The site on this target, a UbiC transcription regulator-associated domain-containing protein, posed a mixed chemical problem. It combined an exposed strand edge, whose backbone could hydrogen bond with a partner, with nonpolar side chains that favor burial and charged ones that are costly to take out of water. Variants of a nanobody (VHH) were compared against this surface. All structures and binding outcomes were computed, and none was measured.

Target sequence: MRENDPVYEIIRLRLLNDEPLVIEHTYMPVSQVPALSKRILEGSIYSYLHKKLHIKFGGVFRRIKADLPDKYDRQYLGANESTPILEIEQIVWTNSGVNLEYSRSRNL

Starting nanobody: EVQLVESGGGVVQPGGSLRLSCAASGFTSSEELMYWYRQAAGIERELIASIFRSGGTRYADSVKGRFTISRDNSENTMYLQMNSLRAEDTGLYYCVKLSVYGGSALLADKVWGQGTLVTVSS

Here is the predicted structure of the unmutated complex.
């Protein structure tokens, strides 16, 4: 991804047993994911990437850390200021080595 | 058209009670994540109560034991029963909907009501 390339910012809550337990902050380059729409975001983004855009995935890097809640964790997960948060930071790239996704998931 | 209309705010003395209502239209409130937020002057909006699709509830520590979130699915209306009110409960109270698709919800799809004012003063 070039330094000044525009990105989509996608923030999702993930539910387990109909309760929000994860908030995901996802950044995808506009150049690699053209015409990303609300309809696509309501479905499977990776299905869109695979089936419509024919993107071939090369790999993923993950870093895991413990953290304290941020504004989004407090507002949308109901975390208090001292609630422990597990963060999974992720980078995904194509088989040609082009960055496709940067994300942080924040787990109760 | 999706709409959330809060009502029931007013002026009460410390120790008093109020019941807020959020009338929902254009969607079925029991199928979504529904929240009450509040905002005091000069402070960020605070999540105070949640009701999930499961019927489970979650409360901020500042209101736990005093406030109860509930809903009436036949009336498509959510409530916040506020008991033992304190001066720090003064603020603008918002009903909030967050739509759920496939076990997930997009924060950009969040819908806020206009808010109802609660003033707790002697």
């Amino acid at each position: 991804m070039r330094e000044n390339d525009p990105v989509y910012e996608i923030i999702r809550l993930r539910l387990l047993n109909d309760e929000p337990l994860v908030i995901e902050h996802t950044y995808m380059p506009v150049s690699q994911v053209p015409a990303l729409s609300k309809r696509i975001l309501e479905g499977s983004i990776y299905s869109y990437l695979h089936k419509k855009l024919h993107i071939k995935f090369g790999g993923v890097f993950r870093r895991i850390k413990a953290d304290l809640p941020d504004k989004y964790d407090r507002q949308y997960l109901g975390a208090n200021e001292s609630t422990p948060i597990l963060e999974i930071e992720q980078i995904v790239w194509t088989n040609s080595g082009v960055n496709l996704e940067y994300s942080r998931s924040r787990n109760l | 058209e999706v709409q959330l209309v809060e009502s029931g705010g007013g002026v009460v003395q410390p120790g008093g009670s109020l019941r807020l209502s959020c009338a929902a239209s254009g969607f079925t409130s029991s199928e979504e994540l529904m929240y009450w937020y509040r905002q005091a002057a000069g402070i960020e909006r605070e999540l105070i109560a949640s009701i999930f699709r499961s019927g489970g509830t979650r409360y901020a520590d500042s209101v736990k034991g005093r406030f109860t979130i509930s809903r009436d699915n036949s009336e498509n209306t959510m409530y916040l029963q506020m008991n033992s009110l304190r001066a720090e409960d003064t603020g603008l109270y918002y009903c909030v909907k967050l739509s759920v698709y496939g076990g997930s919800a997009l924060l950009a799809d969040k819908v806020w009501g206009q808010g109802t004012l609660v003033t707790v003063s002697s």

Residues were numbered sequentially along each chain, not by an antibody scheme. In the starting model, the binder's third complementarity-determining loop (CDR3) paired backbone to backbone with target Ile11, Leu13 and Leu15, while CDR2 met target Asp18, Glu19 and Pro20. Each mutant was built from and compared with the current lead, initially the starting nanobody.

## Mutant 1: F52M+D109Y

Binder Phe52 in CDR2 rested against target Glu19 and Pro20, while Asp109 in CDR3 formed a salt bridge with target Lys38, near the like-charged Glu42. The F52M+D109Y mutant was predicted to bind far less tightly than the current lead. No reliable pose emerged, so the loss of the ring could not be separated from that of the charge.

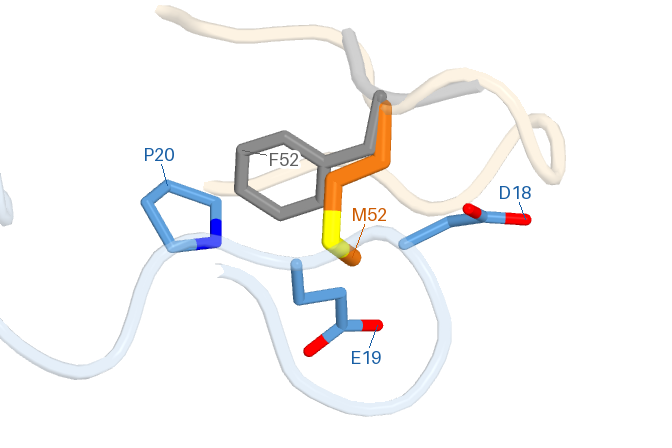
F52M is overlaid on the earlier design's pose, with the old side chain gray, the new one orange and target Asp18, Glu19 and Pro20 blue. Here and below, any dashes link polar atoms that lie close in one sampled model; some don't hold up in repeat predictions, and the text doesn't count them.

## Mutant 2: S104I

Binder Ser104 in CDR3 hydrogen bonded to target Arg14. Introduced into the current lead, S104I boosted predicted binding and was carried forward. Isoleucine lay against target Arg12 and Glu42, probably covering the nonpolar stems of these charged side chains. This apparently outweighed a lost hydrogen bond between binder Arg58 and the target Leu77 backbone.

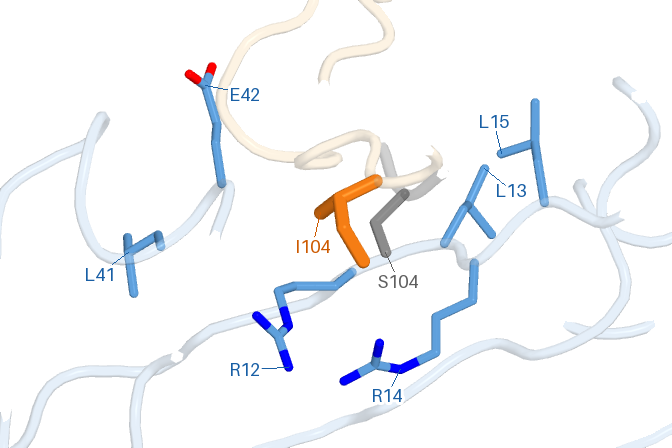
S104I is shown with target Arg12, Arg14 and Glu42.

## Mutant 3: I104N+A105Y

In CDR3, Ile104 touched target Arg12 and Glu42, and Ala105 paired with the backbone of target Leu13. The computed outcome of I104N+A105Y was a large loss of binding. The complex could not be placed with confidence, and either polarity at 104 or bulk at 105 might have been responsible.

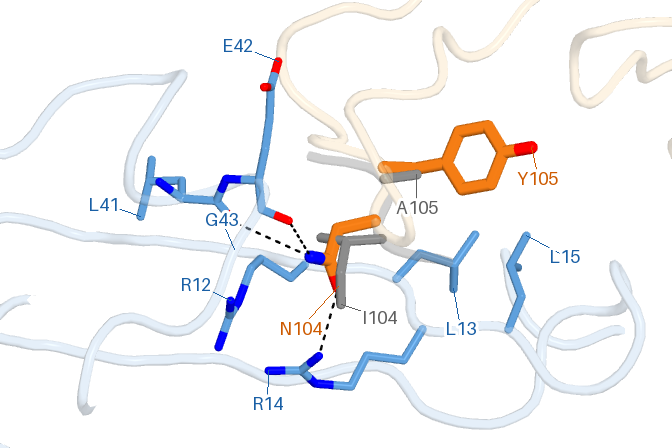
I104N+A105Y is shown with target Arg12, Leu13 and Glu42.

## Mutant 4: Y101R

Binder Tyr101 in CDR3 leaned on target Glu42. For Y101R, predicted affinity held steady, and the lead was unchanged. Arginine touched the same glutamate without forming a salt bridge, suggesting that either long side chain could supply this contact.

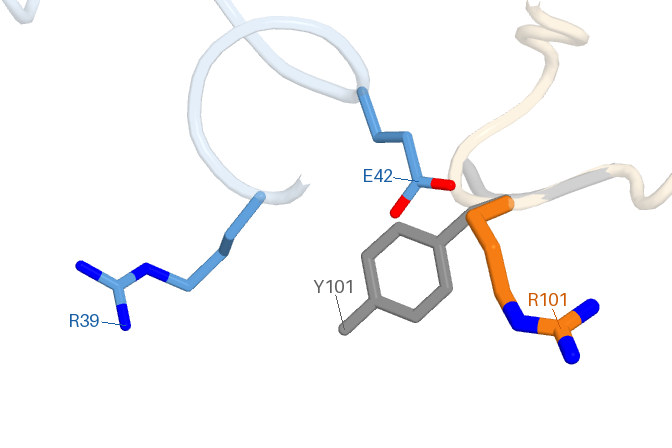
Y101R is shown with target Arg39 and Glu42.

## Mutant 5: A105L

A105L enlarged the CDR3 alanine whose backbone paired with target Leu13. The models indicated that binding would probably be severely compromised, and they gave no dependable pose. Strand pairing holds a side chain close to its neighbors, so leucine may have lacked room.

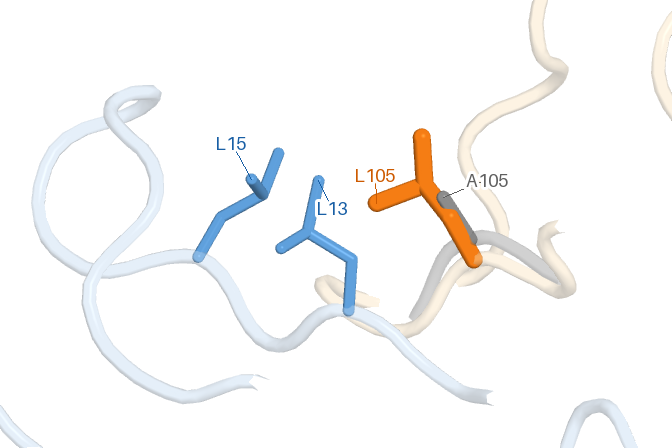
A105L is shown with target Leu13 and Leu15.

## Mutant 6: L98F

Binder Leu98 in CDR3 only grazed target Leu13. The L98F mutant was predicted to bind more tightly and became the current lead. Phenylalanine reached target Leu13 and Tyr76, probably filling a nonpolar gap.

Binder Tyr35 and Tyr37 also gained hydrogen bonds to the backbone of target Tyr76 and Gln75, respectively. In exchange, Tyr37 gave up its bond to target Tyr76, and binder Ser54 lost contact with target Glu19.

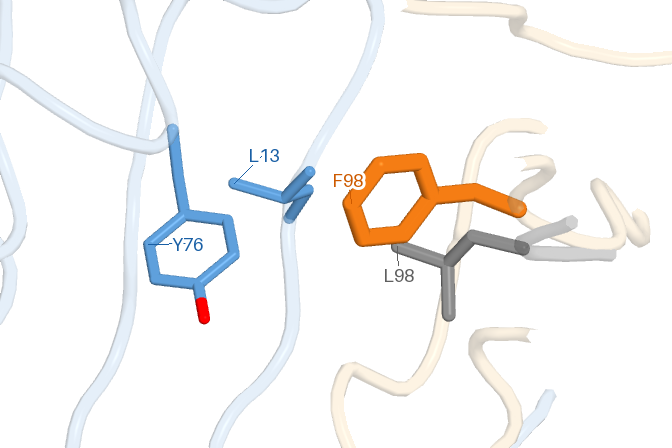
L98F is shown with target Leu13 and Tyr76.

## Mutant 7: A105N

A105N put a polar amide on the CDR3 residue paired with target Leu13. The substitution greatly impaired modelled binding and left no trustworthy pose. Like leucine, asparagine branches at its gamma carbon, so shape may have mattered more than polarity.

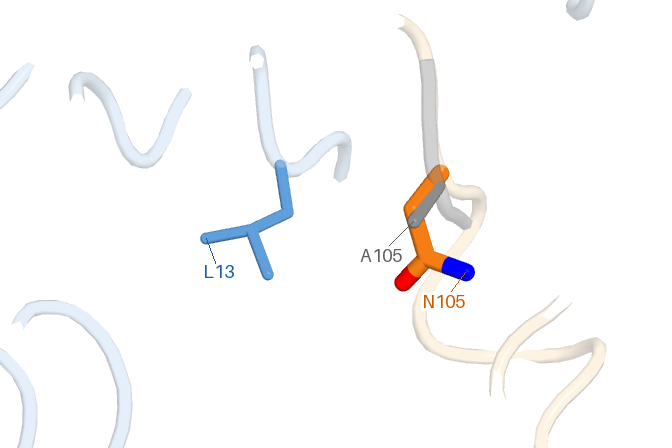
A105N is shown with target Leu13.

## Mutant 8: L33Y

Binder Leu33 in CDR1 contacted target Pro20. The predicted result of L33Y was a large loss of binding. Tyrosine added contact with target Leu13 and bonded to the Tyr76 backbone, but binder Tyr35 and Tyr37 lost their bonds to the target backbone. Binder Glu44 also switched its salt bridge from target Arg74 to Lys71. The ring may have displaced a better arrangement.

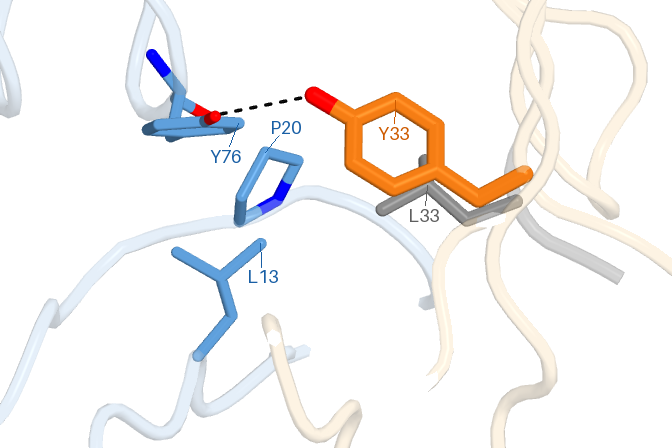
L33Y is shown with target Leu13, Pro20 and Tyr76.

## Mutant 9: I104V

In the current lead, CDR3 Ile104 lay against target Arg12 and Arg14. Computed affinity was about the same for I104V, which was not adopted. Valine kept only the Arg12 contact, and binder Leu106 lost touch with target Glu42. A smaller branched, nonpolar residue appeared sufficient.

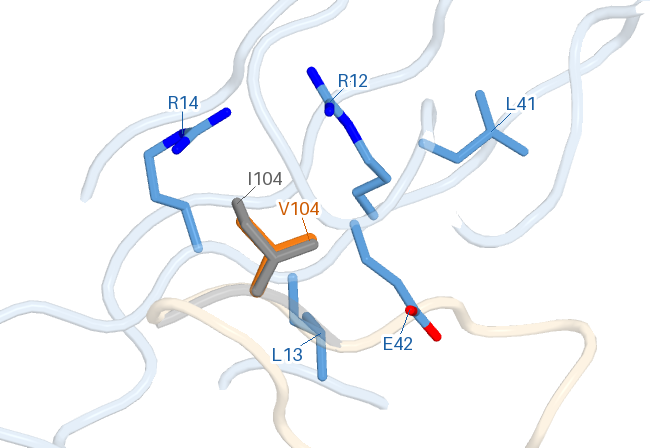
I104V is shown with target Arg12, Arg14 and Glu42.

## Mutant 10: F52V

Binder Phe52 in CDR2 spanned target Asp18, Glu19 and Pro20. F52V was expected to leave binding essentially untouched, and the lead stayed as it was. Valine reached only Asp18, and binder Arg58 lost its packing against target Glu19 and its bond to the Pro20 backbone. The ring's broader coverage apparently added little.

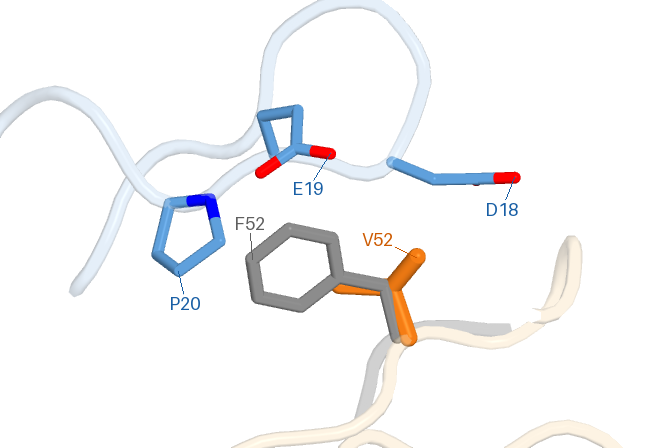
F52V is shown with target Asp18, Glu19 and Pro20.

## Mutant 11: R58N+A105V

Binder Arg58 in CDR2 formed a salt bridge with target Glu19 and bonded to the backbone of Pro20 and Leu77, while CDR3 Ala105 paired with target Leu13. R58N+A105V was predicted to bind about as tightly as the current lead and was not kept.

Asn58 merely brushed target Gly78. Val105 preserved the pairing and packed against target Leu13, which binder Phe98 no longer touched. Compact, strand-favoring valine seemed to fit where longer residues had not, although opposing effects of the two substitutions could have cancelled.

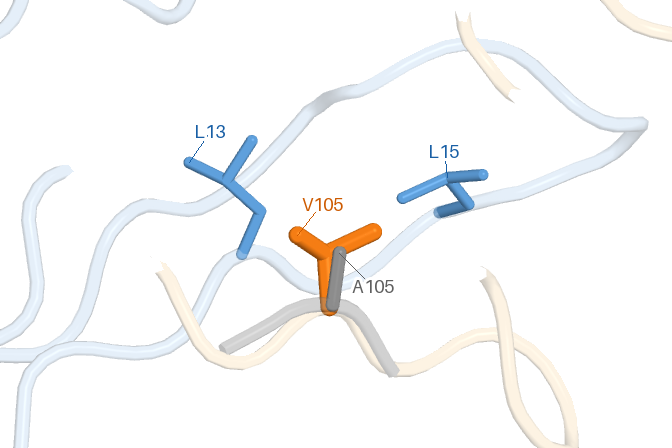
A105V is shown with target Leu13 and Leu15.

## Mutant 12: L106S

Binder Leu106 in CDR3 nestled among target Arg12, Leu41 and Glu42. Placed in the current lead, L106S impaired predicted binding. Serine scarcely reached target Ile11 and Arg12, and binder Phe98, Asp109 and Lys110 also lost packing. The leucine probably both buried nonpolar surface and steadied the loop.

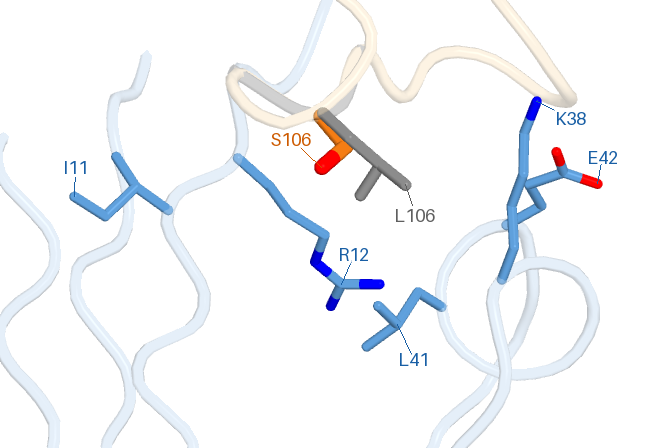
L106S is shown with target Ile11, Arg12, Leu41 and Glu42.

## Mutant 13: L33F+R58H

CDR1 Leu33 touched target Pro20, and CDR2 Arg58 engaged target Glu19, Pro20 and Leu77. The modelled outcome of L33F+R58H was a large loss of binding. Phe33 extended to target Leu13 and Leu15, while His58 traded the arginine's contacts for target Gly78.

As with L33Y, binder Tyr35 and Tyr37 lost their bonds to the target backbone, and binder Glu44 its salt bridge with target Arg74. This resemblance pointed toward the ring at 33 without excluding an effect of histidine.

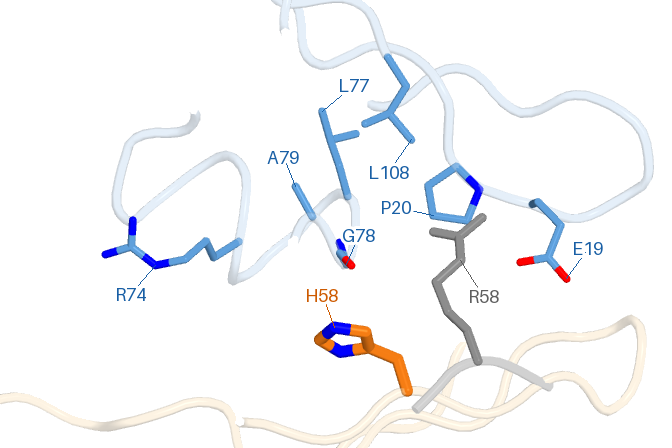
R58H is shown with target Glu19, Pro20, Leu77 and Gly78.

## Mutant 14: F52K+R53N

In CDR2, Phe52 covered target Asp18 through Pro20, and Arg53 formed a salt bridge with target Asp18. For F52K+R53N, predicted affinity held steady, and the lead was retained. Asn53 hardly met Asp18, but Lys52 touched it and formed a salt bridge with target Glu19. One ion pair may have replaced the other.

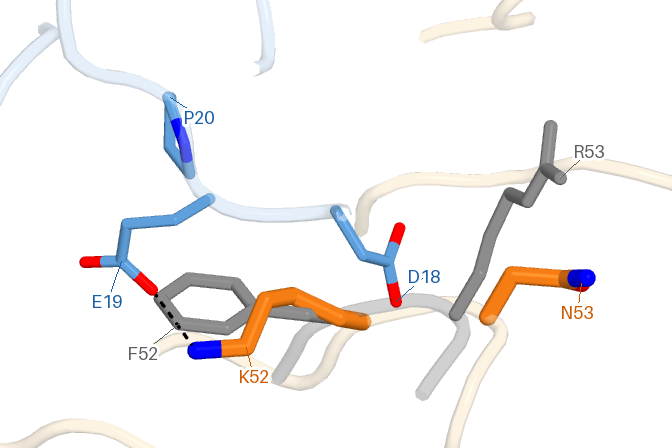
F52K+R53N is shown with target Asp18, Glu19 and Pro20.

## Mutant 15: F98L+A105V

In CDR3, Phe98 contacted target Leu13 and Tyr76, and Ala105 paired with target Leu13. With F98L+A105V, binding was expected to be severely compromised. Val105 kept the pairing and packed against Leu13, but Leu98 made no stable contact, and binder Tyr35 and Tyr37 lost their bonds to the target backbone. Given mutants 6 and 11, removal of the ring was the likelier cause.

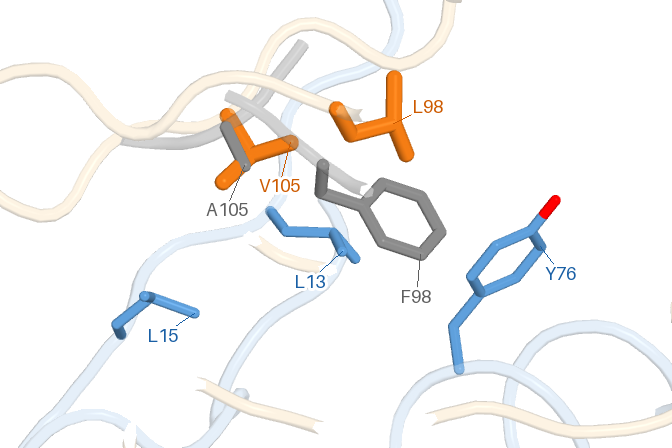
F98L+A105V is shown with target Leu13 and Tyr76.

## Mutant 16: Y35Q

Binder Tyr35 in CDR1 lay against target Tyr76 and hydrogen bonded to its backbone. The Y35Q mutant was predicted to bind less tightly than the current lead. Glutamine made only glancing contact, and the backbone of binder Arg45 lost its bond to target Gln75. The shorter, flexible side chain probably could not match tyrosine's reach and packing.

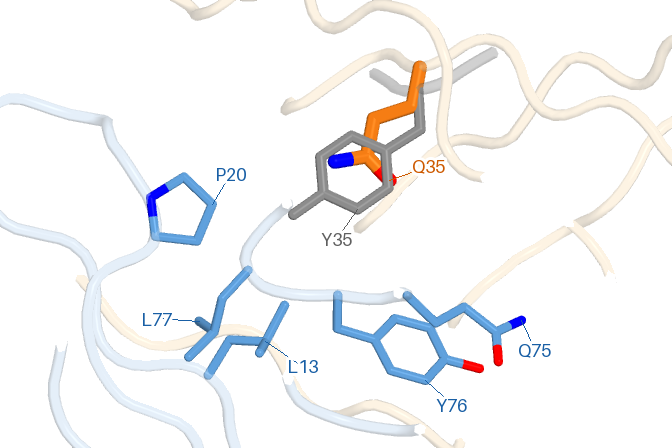
Y35Q is shown with target Gln75 and Tyr76.

## Mutant 17: Y101R+G102N

In CDR3, Tyr101 touched target Glu42, while Gly102 had no lasting target contact. Together, Y101R+G102N boosted predicted binding and gave the new lead. Arg101 kept the Glu42 contact, and Asn102 hydrogen bonded to that residue's backbone. Binder Ile104 exchanged contact with target Arg14 for Gly43, and binder Ala105 packed against target Leu13. Because Y101R alone had been neutral in an earlier lead, the gain probably depended on Asn102.

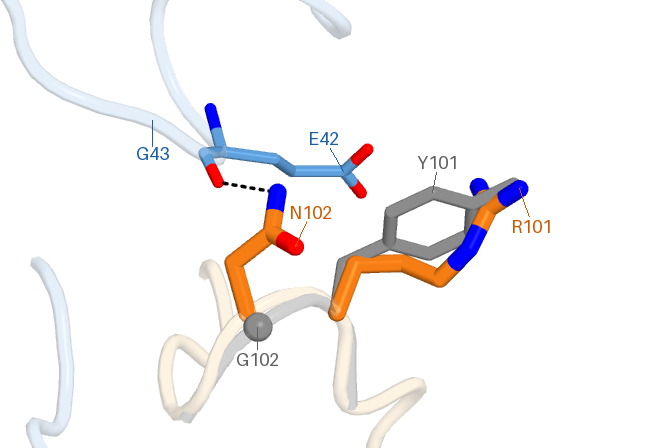
Y101R+G102N is shown with target Glu42 and Gly43.

## Mutant 18: N102I

Binder Asn102 in CDR3 bonded to the backbone of target Glu42. The computed result of N102I was a large loss of binding. Isoleucine, whose side chain cannot hydrogen bond, only skimmed Glu42. It may also have strained a loop shape that glycine and asparagine adopt more readily.

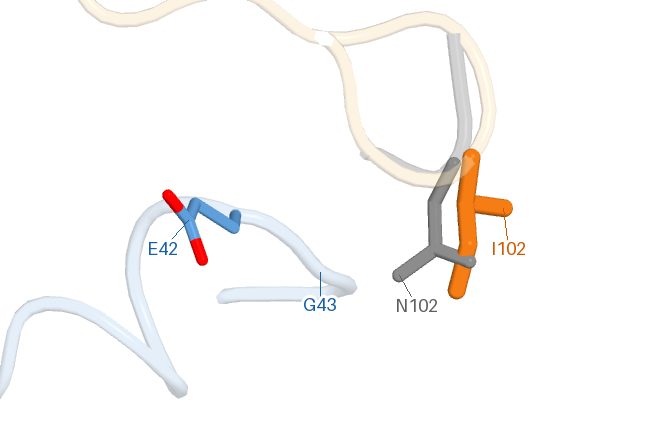
N102I is shown with target Glu42 and Gly43.

## The resulting design and the target's preferences

The best design was mutant 17, which carried L98F+Y101R+G102N+S104I. It had a confidently modelled interface and was predicted to bind far better than the starting nanobody.

Final sequence: EVQLVESGGGVVQPGGSLRLSCAASGFTSSEELMYWYRQAAGIERELIASIFRSGGTRYADSVKGRFTISRDNSENTMYLQMNSLRAEDTGLYYCVKFSVRNGIALLADKVWGQGTLVTVSS

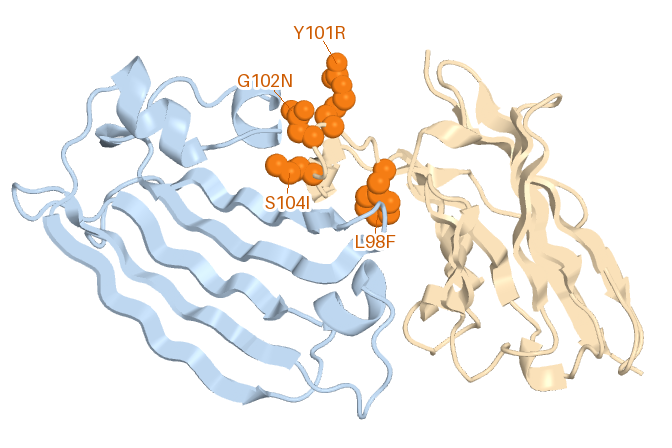
The final complex is shown with the target pale blue, the binder pale orange and the side chains that differ from the start as orange spheres.

The predictions favored a CDR3 paired with the target strand from Ile11 to Leu15 through the backbone of binder Gly103, Ala105 and Leu107. Around this pairing, they favored isoleucine or valine at 104, leucine at 106, and asparagine at 102 to reach the target Glu42 backbone. Position 105 called for a compact residue: alanine, or possibly valine.

They also favored binder Phe98 against target Leu13 and Tyr76, with binder Tyr35 and Tyr37 bonded to the backbone of the adjoining target helix. Binder positions 52, 53 and 101 were more permissive, while the role of Asp109 was never isolated.

The predictions argued against leucine, asparagine and probably tyrosine at 105, aromatic rings at 33, isoleucine at 102, and smaller side chains at 35, 98 or 106. Added contacts did not improve modelled binding when they came at the expense of the tyrosines' hydrogen bonds to the target backbone.